# Reshaping a nanobody against a crustacean TRAPP subunit

An aspartate flanked by hydrophobic side chains was the most distinctive residue of this site, on a crustacean trafficking protein particle complex subunit 2-like protein. The binder was a nanobody (VHH). All structures and binding effects here came from a predictive model, so they are plausible estimates and were never measured.

Target sequence: MALCVGVISSKNEPLIISCKNKEEELNFQYMLHTSLDFIDGKLSSATKASDARDLYLGLLNSNEDAKIFGYVTNTGVKFMIIISAFDTSIREIDIRAMFRSLHSSYINLASNPFYIPGNAIASKKFIAILDRMVNQSVI

Starting nanobody: QVQLVETGGGLVQPGGSLRLSCTASGFGVIYHDMTWYRQAPGKQRELVAVITALDDETNYTDSVRGRFTISRDNTKNMVYLQMNSLKPEDTAVYYCNVYGYDSWGQGTQVTVSS

A model of the two together, with the target as the first chain:
Amino acid sequence: MALCVGVISSKNEPLIISCKNKEEELNFQYMLHTSLDFIDGKLSSATKASDARDLYLGLLNSNEDAKIFGYVTNTGVKFMIIISAFDTSIREIDIRAMFRSLHSSYINLASNPFYIPGNAIASKKFIAILDRMVNQSVI
Amino acid sequence: QVQLVETGGGLVQPGGSLRLSCTASGFGVIYHDMTWYRQAPGKQRELVAVITALDDETNYTDSVRGRFTISRDNTKNMVYLQMNSLKPEDTAVYYCNVYGYDSWGQGTQVTVSS
Repeated sequence: MALCVGVISSKNEPLIISCKNKEEELNFQYMLHTSLDFIDGKLSSATKASDARDLYLGLLNSNEDAKIFGYVTNTGVKFMIIISAFDTSIREIDIRAMFRSLHSSYINLASNPFYIPGNAIASKKFIAILDRMVNQSVI
Repeated sequence: QVQLVETGGGLVQPGGSLRLSCTASGFGVIYHDMTWYRQAPGKQRELVAVITALDDETNYTDSVRGRFTISRDNTKNMVYLQMNSLKPEDTAVYYCNVYGYDSWGQGTQVTVSS
């Protein structure tokens, strides 16, 4: 399972953050925040604007305890997933699948005509998906 | 790398039940849309059941709805198909797969016959 999942607006404002352990929440929020620079660096590539759109950015950063992976939508919304550096059960194919689930759920949320992009996320279904990524048992 | 091994097939009488098992390796079943397909002799492979990634929503083809149940055990990294009220037309080789993946295991034979 993931240690933390973050959804960040196109203006780099946090929309929702879900962490497994409250004791580590500040540390992961800091890691999410500092990883925005790595996303911005990857987005500045001119070839992405003219080539096939791989929304998955891959590994953004790592330390001895954690790895952080990134994904950006065509509208500039950013997803980040933090995995334990010691977790051998989560493969990159799984990380890609988690990002596809987040993106699909976000599209459903954003198709609501009353949702204003950039506003806080209150969708119960979307929140449940994030919580499943950090906890296998929800509710 | 990615492997899926189907077991639990056999011969059963009409109205009987079977539970198929799928052992997955190389990925975590909770993170993917997991599927069961079947292929009867001389027919194309058809989708039978889906369990969606993370939220465990399920869907079924009309001919099995209410009789078959797809589930998974994330701890054992396994997917199941509980088949009840079996009919002769359910006779097929059954395959477990990740949705959209185009590599297939041997499958498991289910035969419903008197």

Numbering is sequential along each chain and follows no antibody scheme. At the start, the target's Asp94 formed hydrogen bonds with two CDR1 residues, His32 and the backbone of Gly28. His32 also lay against target Ile93 and Ala97, and its neighbor Tyr31 against target Met1, Asp94 and Met98. CDR2 met a second target helix, from Lys125 to Met133. Each candidate was made from, and compared with, the best design so far, called the parent.

## 1. A53S

Ala53 in CDR2, which only grazed the target's Ser101, was replaced by serine. Predicted binding was weaker. The new hydroxyl formed a hydrogen bond to Ser101, but that may not have repaid the cost of taking a polar group out of water.

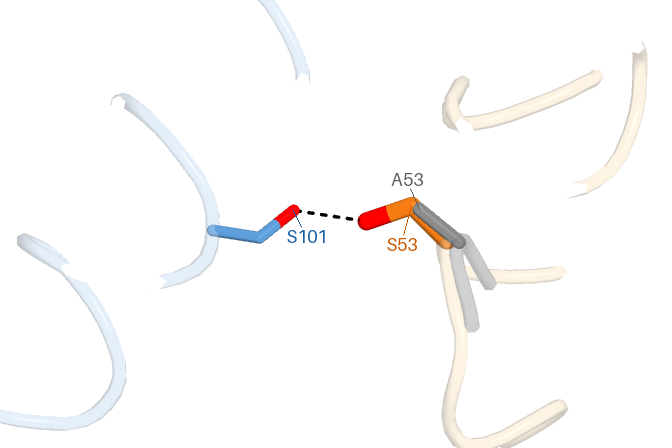
A53S beside target Ser101, with the old side chain gray, the new one orange and the target blue. Dashes in these pictures mark polar contacts in a single prediction; the text counts only contacts that most of the models share.

## 2. G26M/F27Y/L54I

In CDR1, Gly26 had brushed target Arg91 and Ile93, and Phe27 had brushed Ile93 and Asp94. In CDR2, Leu54 had rested on target Ile129, Arg132 and Met133, with a backbone hydrogen bond to Arg132. Computed binding went down sharply. The model could not place the nanobody reliably, so there were no contacts to interpret and no single replacement to blame.

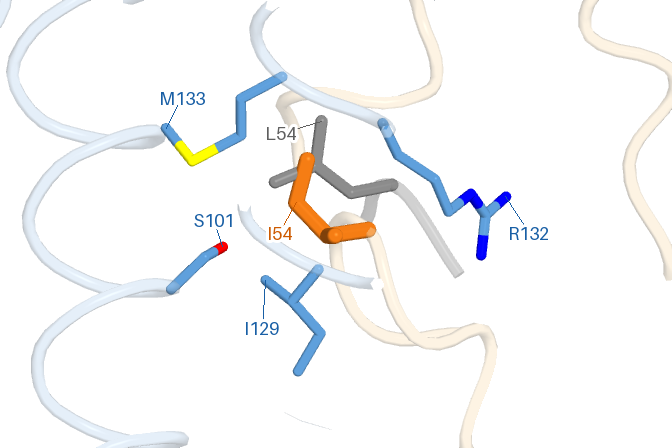
L54I with target Ser101, Ile129, Arg132 and Met133.

## 3. G26L/D55N/E57R

This candidate enlarged the peripheral Gly26 and replaced two CDR2 acids: Asp55, which lay against target Ile129, and Glu57, which formed a salt bridge with target Lys125. Predicted affinity decreased greatly, and no dependable bound arrangement emerged. An arginine facing Lys125 could have turned attraction into repulsion, although that replacement was not tested alone.

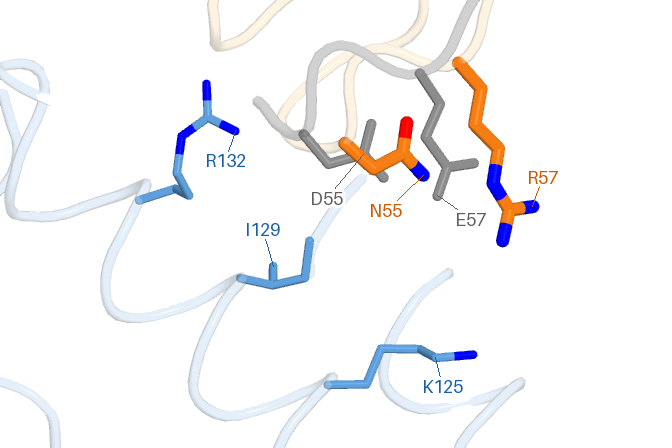
D55N/E57R with target Lys125, Ile129 and Arg132.

## 4. G28R/L54V

Gly28 had held target Asp94 through its backbone, while Leu54 had covered target Ile129, Arg132 and Met133. With arginine and valine in their places, predicted binding was reduced.

Arg28 kept the backbone bond, leaned on Asp94 and hydrogen-bonded to the backbone of target Val138. Val54 kept its backbone bond to Arg132 and touched target Ser101 and Ile129, but no longer packed against Arg132 or Met133. The binder's Tyr31 and Asp55 also lost their packing on Met1 and Ile129, respectively. Valine may have been too short for this patch.

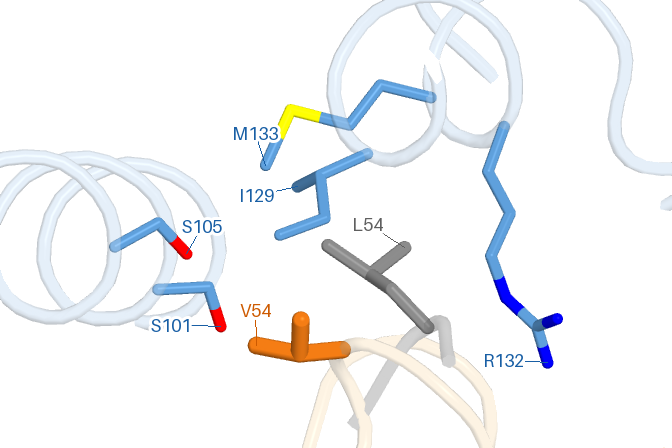
L54V with target Ser101, Ser105, Ile129, Arg132 and Met133.

## 5. F27P/L54Y

Proline replaced Phe27, which had lightly touched target Ile93 and Asp94, and tyrosine replaced Leu54 on the patch around target Met133. Predicted binding was weaker than the parent's.

Pro27 lay against target Arg91, and Tyr54 against target Ser101, Arg132 and Met133. The binder's Gln1 and Tyr101 gained contacts with Arg91 and Ile93, respectively. However, Gly28 lost its bond to target Asp94, and Asp56 its salt bridge to target Arg132. Proline's constrained backbone may have pulled the neighboring glycine out of position.

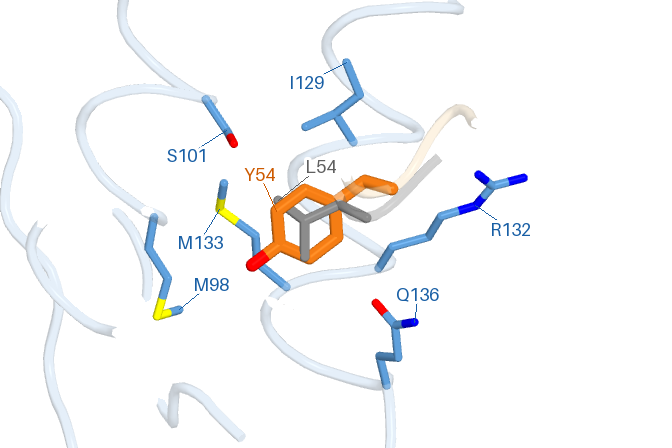
L54Y with target Met98, Ser101, Ile129, Arg132, Met133 and Gln136.

## 6. H32K/L54M/D56E

All three original residues were engaged: His32 with target Ile93, Asp94 and Ala97, Leu54 with the Met133 patch, and Asp56 in a salt bridge with target Arg132. Computed binding fell steeply, and the modelled complex was too uncertain to read. A flexible lysine might not reproduce the way histidine's ring both packs and hydrogen-bonds, but either CDR2 replacement could have contributed.

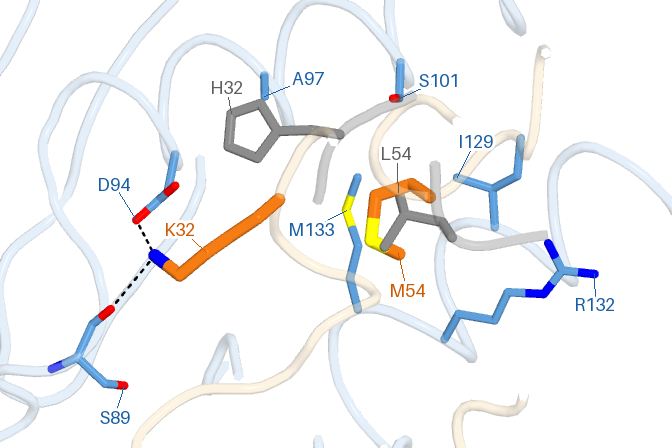
H32K/L54M with target residues including Asp94, Ala97, Arg132 and Met133.

## 7. D55L

Asp55 in CDR2, whose side chain sat against target Ile129, became leucine. Predicted binding was improved, and this candidate became the parent.

Leu55 spread across target Lys125, Ala128 and Ile129, while the adjacent Leu54 gave up its own contact with Ile129. Alanine, isoleucine and the hydrocarbon stem of a lysine make a largely nonpolar surface. Leucine probably suited it better than a carboxylate that had no salt bridge there.

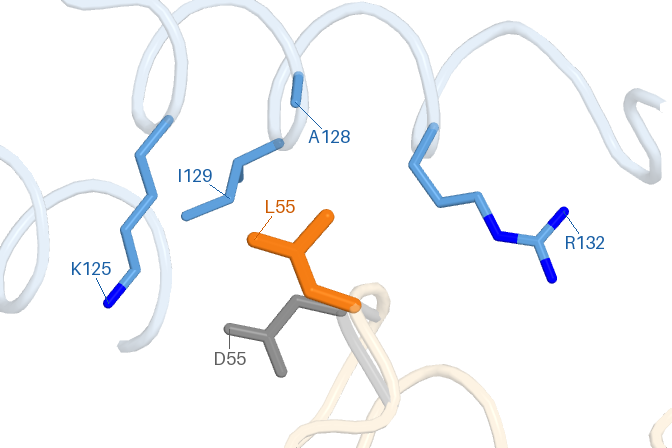
D55L with target Lys125, Ala128, Ile129 and Arg132.

## 8. I30V/L54I/Y101L

One residue changed in each CDR. Ile30 had skimmed target Met1 and Arg132, Leu54 had rested on Arg132 and Met133, and the binder's Tyr101 had no lasting contact. Predicted binding was essentially unchanged, so the parent stayed.

Ile54 kept leucine's contacts and added target Ile129. Val30 had no steady partner, and Leu101 just reached target Ile93. Isoleucine thus seemed acceptable at 54, which cast suspicion on the CDR1 replacements in candidate 2.

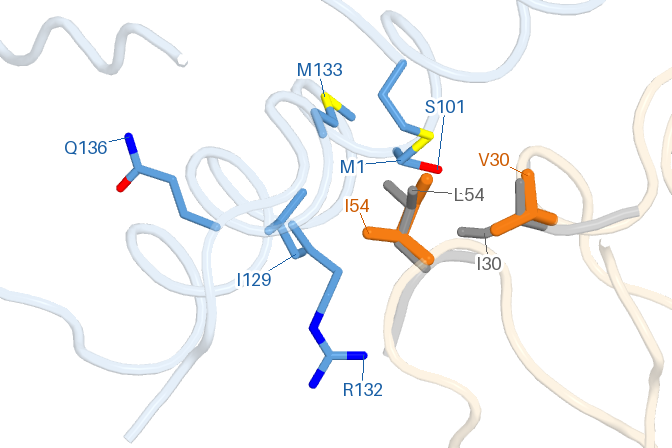
I30V/L54I with target residues including Met1, Ile129, Arg132 and Met133.

## 9. Y31F

Tyr31 had packed against target Met1, Asp94 and Met98 and hydrogen-bonded to the Met1 backbone. Removing its hydroxyl left predicted affinity about level, and the replacement was not kept. Phe31 lost the hydrogen bond but preserved the packing and added target Ile90, suggesting that the ring did most of the work.

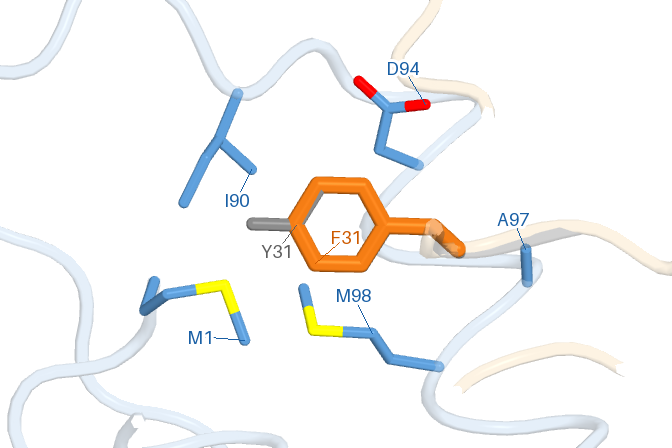
Y31F with target Met1, Ile90, Asp94, Ala97 and Met98.

## 10. G28R

Gly28, bonded through its backbone to target Asp94, was now the only residue replaced. Computed binding hardly moved, and the parent was retained. Arg28 kept that bond and added packing on Asp94, while Tyr31 lost its packing on target Met1, perhaps an even trade. This pointed to valine as the likelier liability in candidate 4, though the parents differed.

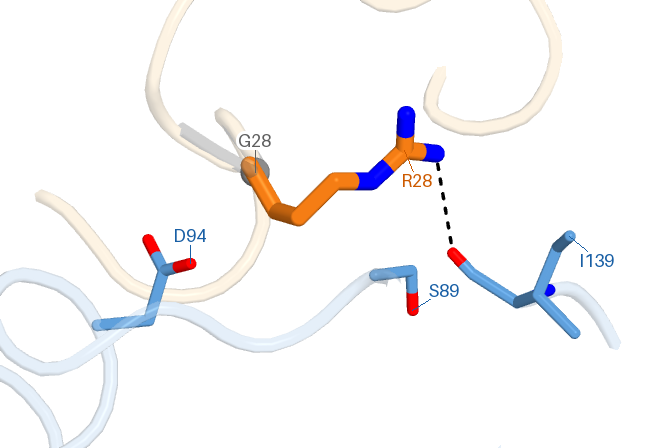
G28R with target Ser89, Asp94 and Ile139.

## 11. G28V/L54Y/L55M

Before replacement, Gly28 bonded to target Asp94, Leu54 lay on target Arg132 and Met133, and Leu55 spanned target Lys125, Ala128 and Ile129. Predicted affinity decreased.

Val28 kept the backbone bond and packed against Asp94, and Tyr54 added target Ser101, but Met55 no longer covered Lys125. Ile30 gained target Gln136, and Tyr31 shifted its packing from target Met1 to Ile90. A poorer fit at 55 was one possible cause, which could not be separated from the other two replacements.

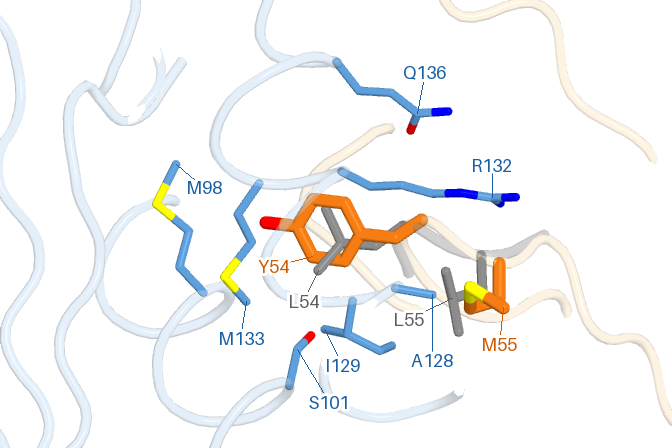
L54Y/L55M with target residues including Ser101, Ala128, Ile129, Arg132 and Met133.

## 12. G26P

Gly26, in glancing contact with target Arg91 and Ile93, became proline. Predicted binding was reduced. Pro26 still grazed Arg91 and Tyr31 gained target Ile90, so the contacts did not explain the loss. Proline may have restricted the backbone at the start of CDR1.

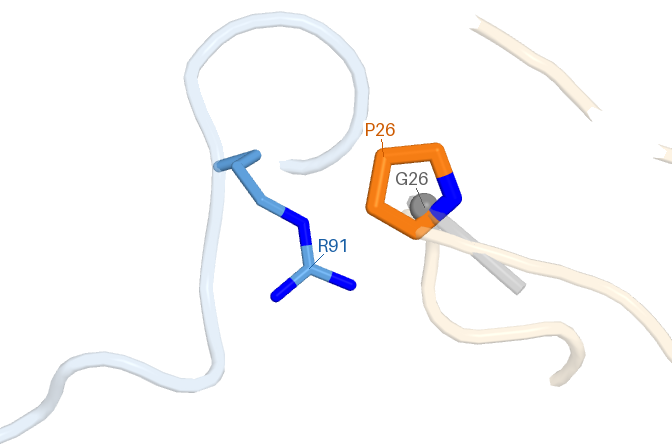
G26P beside target Arg91.

## 13. G26Q

The same glycine near target Arg91 and Ile93 was next replaced by glutamine. Predicted binding was about the same, and the parent stood. Gln26 formed a hydrogen bond to Arg91, but at the rim of an interface such a bond probably offered little over bonding to water.

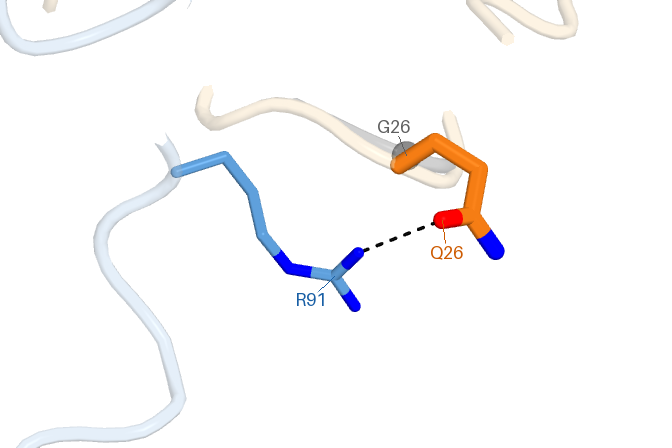
G26Q beside target Arg91.

## 14. F27L/L54Y

Phe27 had only skirted target Ile93 and Asp94, whereas Leu54 had been seated on target Arg132 and Met133. Computed binding held steady, and neither replacement was carried forward.

Leu27 settled against Ile93, Tyr54 added target Ser101 and Ile129, and Tyr31 reached target Ile90. The broader contact brought no net benefit. Still, tyrosine appeared tolerable at 54, so its companions may have caused the losses in candidates 5 and 11.

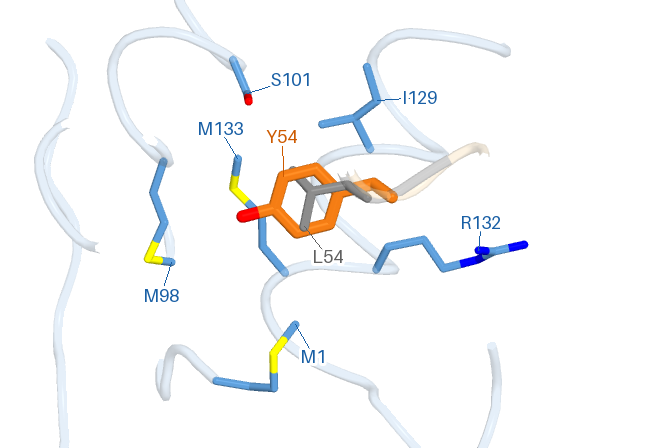
L54Y with target Met1, Met98, Ser101, Ile129, Arg132 and Met133.

## 15. F27N

Phe27, with its marginal contacts to target Ile93 and Asp94, became asparagine. Predicted binding was much weaker.

Asn27 made only faint contact with target Ser89, Arg91 and Asp94. Further along the loop, Gly28 lost its bond to Asp94 and Tyr31 its packing on target Met1. A sizable hydrophobic residue at 27 probably supported the shape of CDR1. That would fit the tolerance of leucine, and the loss of the same bond in the Pro27 candidate.

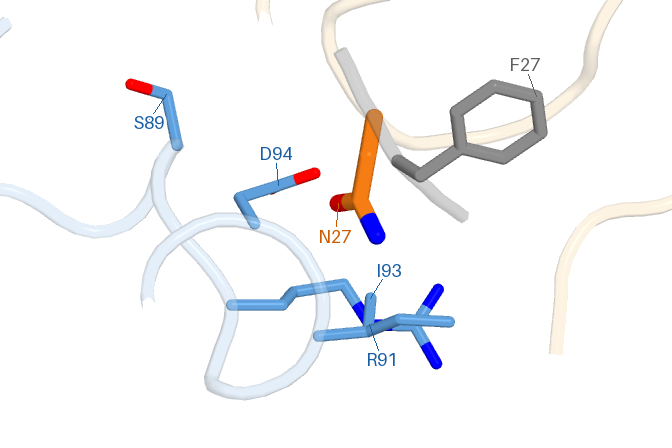
F27N with target Ser89, Arg91, Ile93 and Asp94.

## 16. G28R/Y99E

Arginine again replaced Gly28, the backbone partner of target Asp94, and glutamate replaced Tyr99, a CDR3 residue with no persistent target contact. Predicted affinity increased, making this the new parent.

Arg28 kept the backbone bond, packed against target Ser89 and Asp94, and hydrogen-bonded to Ser89. Glu99 just reached target Arg100. Phe27 gained packing on target Ile93, while Tyr31 lost its packing on Met1. Since G28R alone had been neutral on the same parent, the gain seemed to need Y99E, by itself or in combination. Attraction to Arg100 or a shift in the loops could have been responsible.

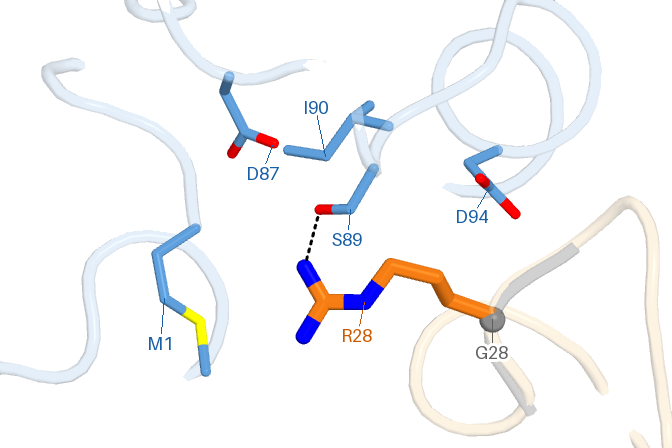
G28R with target Met1, Asp87, Ser89, Ile90 and Asp94.

## 17. G26Y/R28L/Y31F

In the parent's CDR1, Gly26 brushed target Arg91 and Ile93, Arg28 engaged target Ser89 and Asp94, and Tyr31 lay on target Asp94 and Met98 while bonding to the Met1 backbone. Predicted binding was stronger, and all three replacements were kept.

Tyr26 remained peripheral. Leu28 gave up the hydrogen bond to Ser89 but kept the backbone bond to Asp94, and it packed against target Ser89, Ile90 and Asp94. Phe31 covered target Met1, Ile90, Asp94 and Met98, and Ile30 also came to rest on Met1. Fuller nonpolar packing around Met1 and Ile90 likely outweighed the lost hydrogen bonds, though no single replacement could be credited.

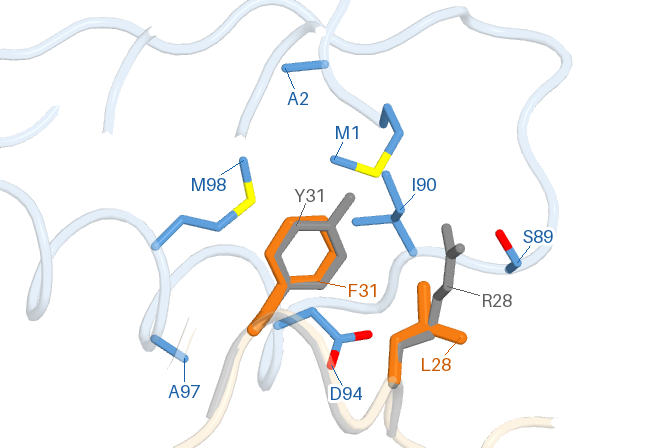
R28L/Y31F with target residues including Met1, Ser89, Ile90, Asp94 and Met98.

## The resulting design and what the target favored

Candidate 17 was the best overall. It carried G26Y/G28L/Y31F/D55L/Y99E relative to the start, and its predicted binding was far stronger, with a confidently modelled interface.

Final nanobody: QVQLVETGGGLVQPGGSLRLSCTASYFLVIFHDMTWYRQAPGKQRELVAVITALLDETNYTDSVRGRFTISRDNTKNMVYLQMNSLKPEDTAVYYCNVEGYDSWGQGTQVTVSS

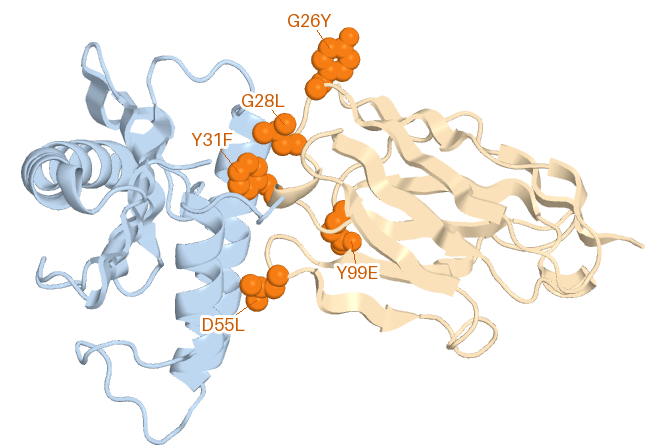
The whole final complex, with the target pale blue, the binder pale orange and side chains that differ from the start as orange spheres.

The predictions favored a binder that held target Asp94 with hydrogen bonds and surrounded it with hydrophobic packing. In CDR1, His32 and the backbone of residue 28 supplied the bonds. Leucine at 28, isoleucine at 30 and an aromatic ring at 31 together covered target Met1, Ile90 and Met98. Position 27 called for a hydrophobic side chain such as phenylalanine or leucine.

In CDR2, the predictions favored leucine at 55 against target Lys125, Ala128 and Ile129, the only gain traced to a lone replacement. Position 54 was suited by a side chain large enough to reach target Arg132 and Met133, with no evident advantage over leucine. The best design also kept Glu57 paired with target Lys125 and placed Glu99 of CDR3 near target Arg100.

The predictions argued against proline at binder position 26, asparagine at 27 and serine at 53. Proline at 27, lysine at 32, valine at 54 and arginine at 57 were also suspect, though seen only in combinations. New hydrogen bonds from positions 26 and 53 brought no predicted gain; covering the target's nonpolar surface while preserving the hold on Asp94 was the more promising course.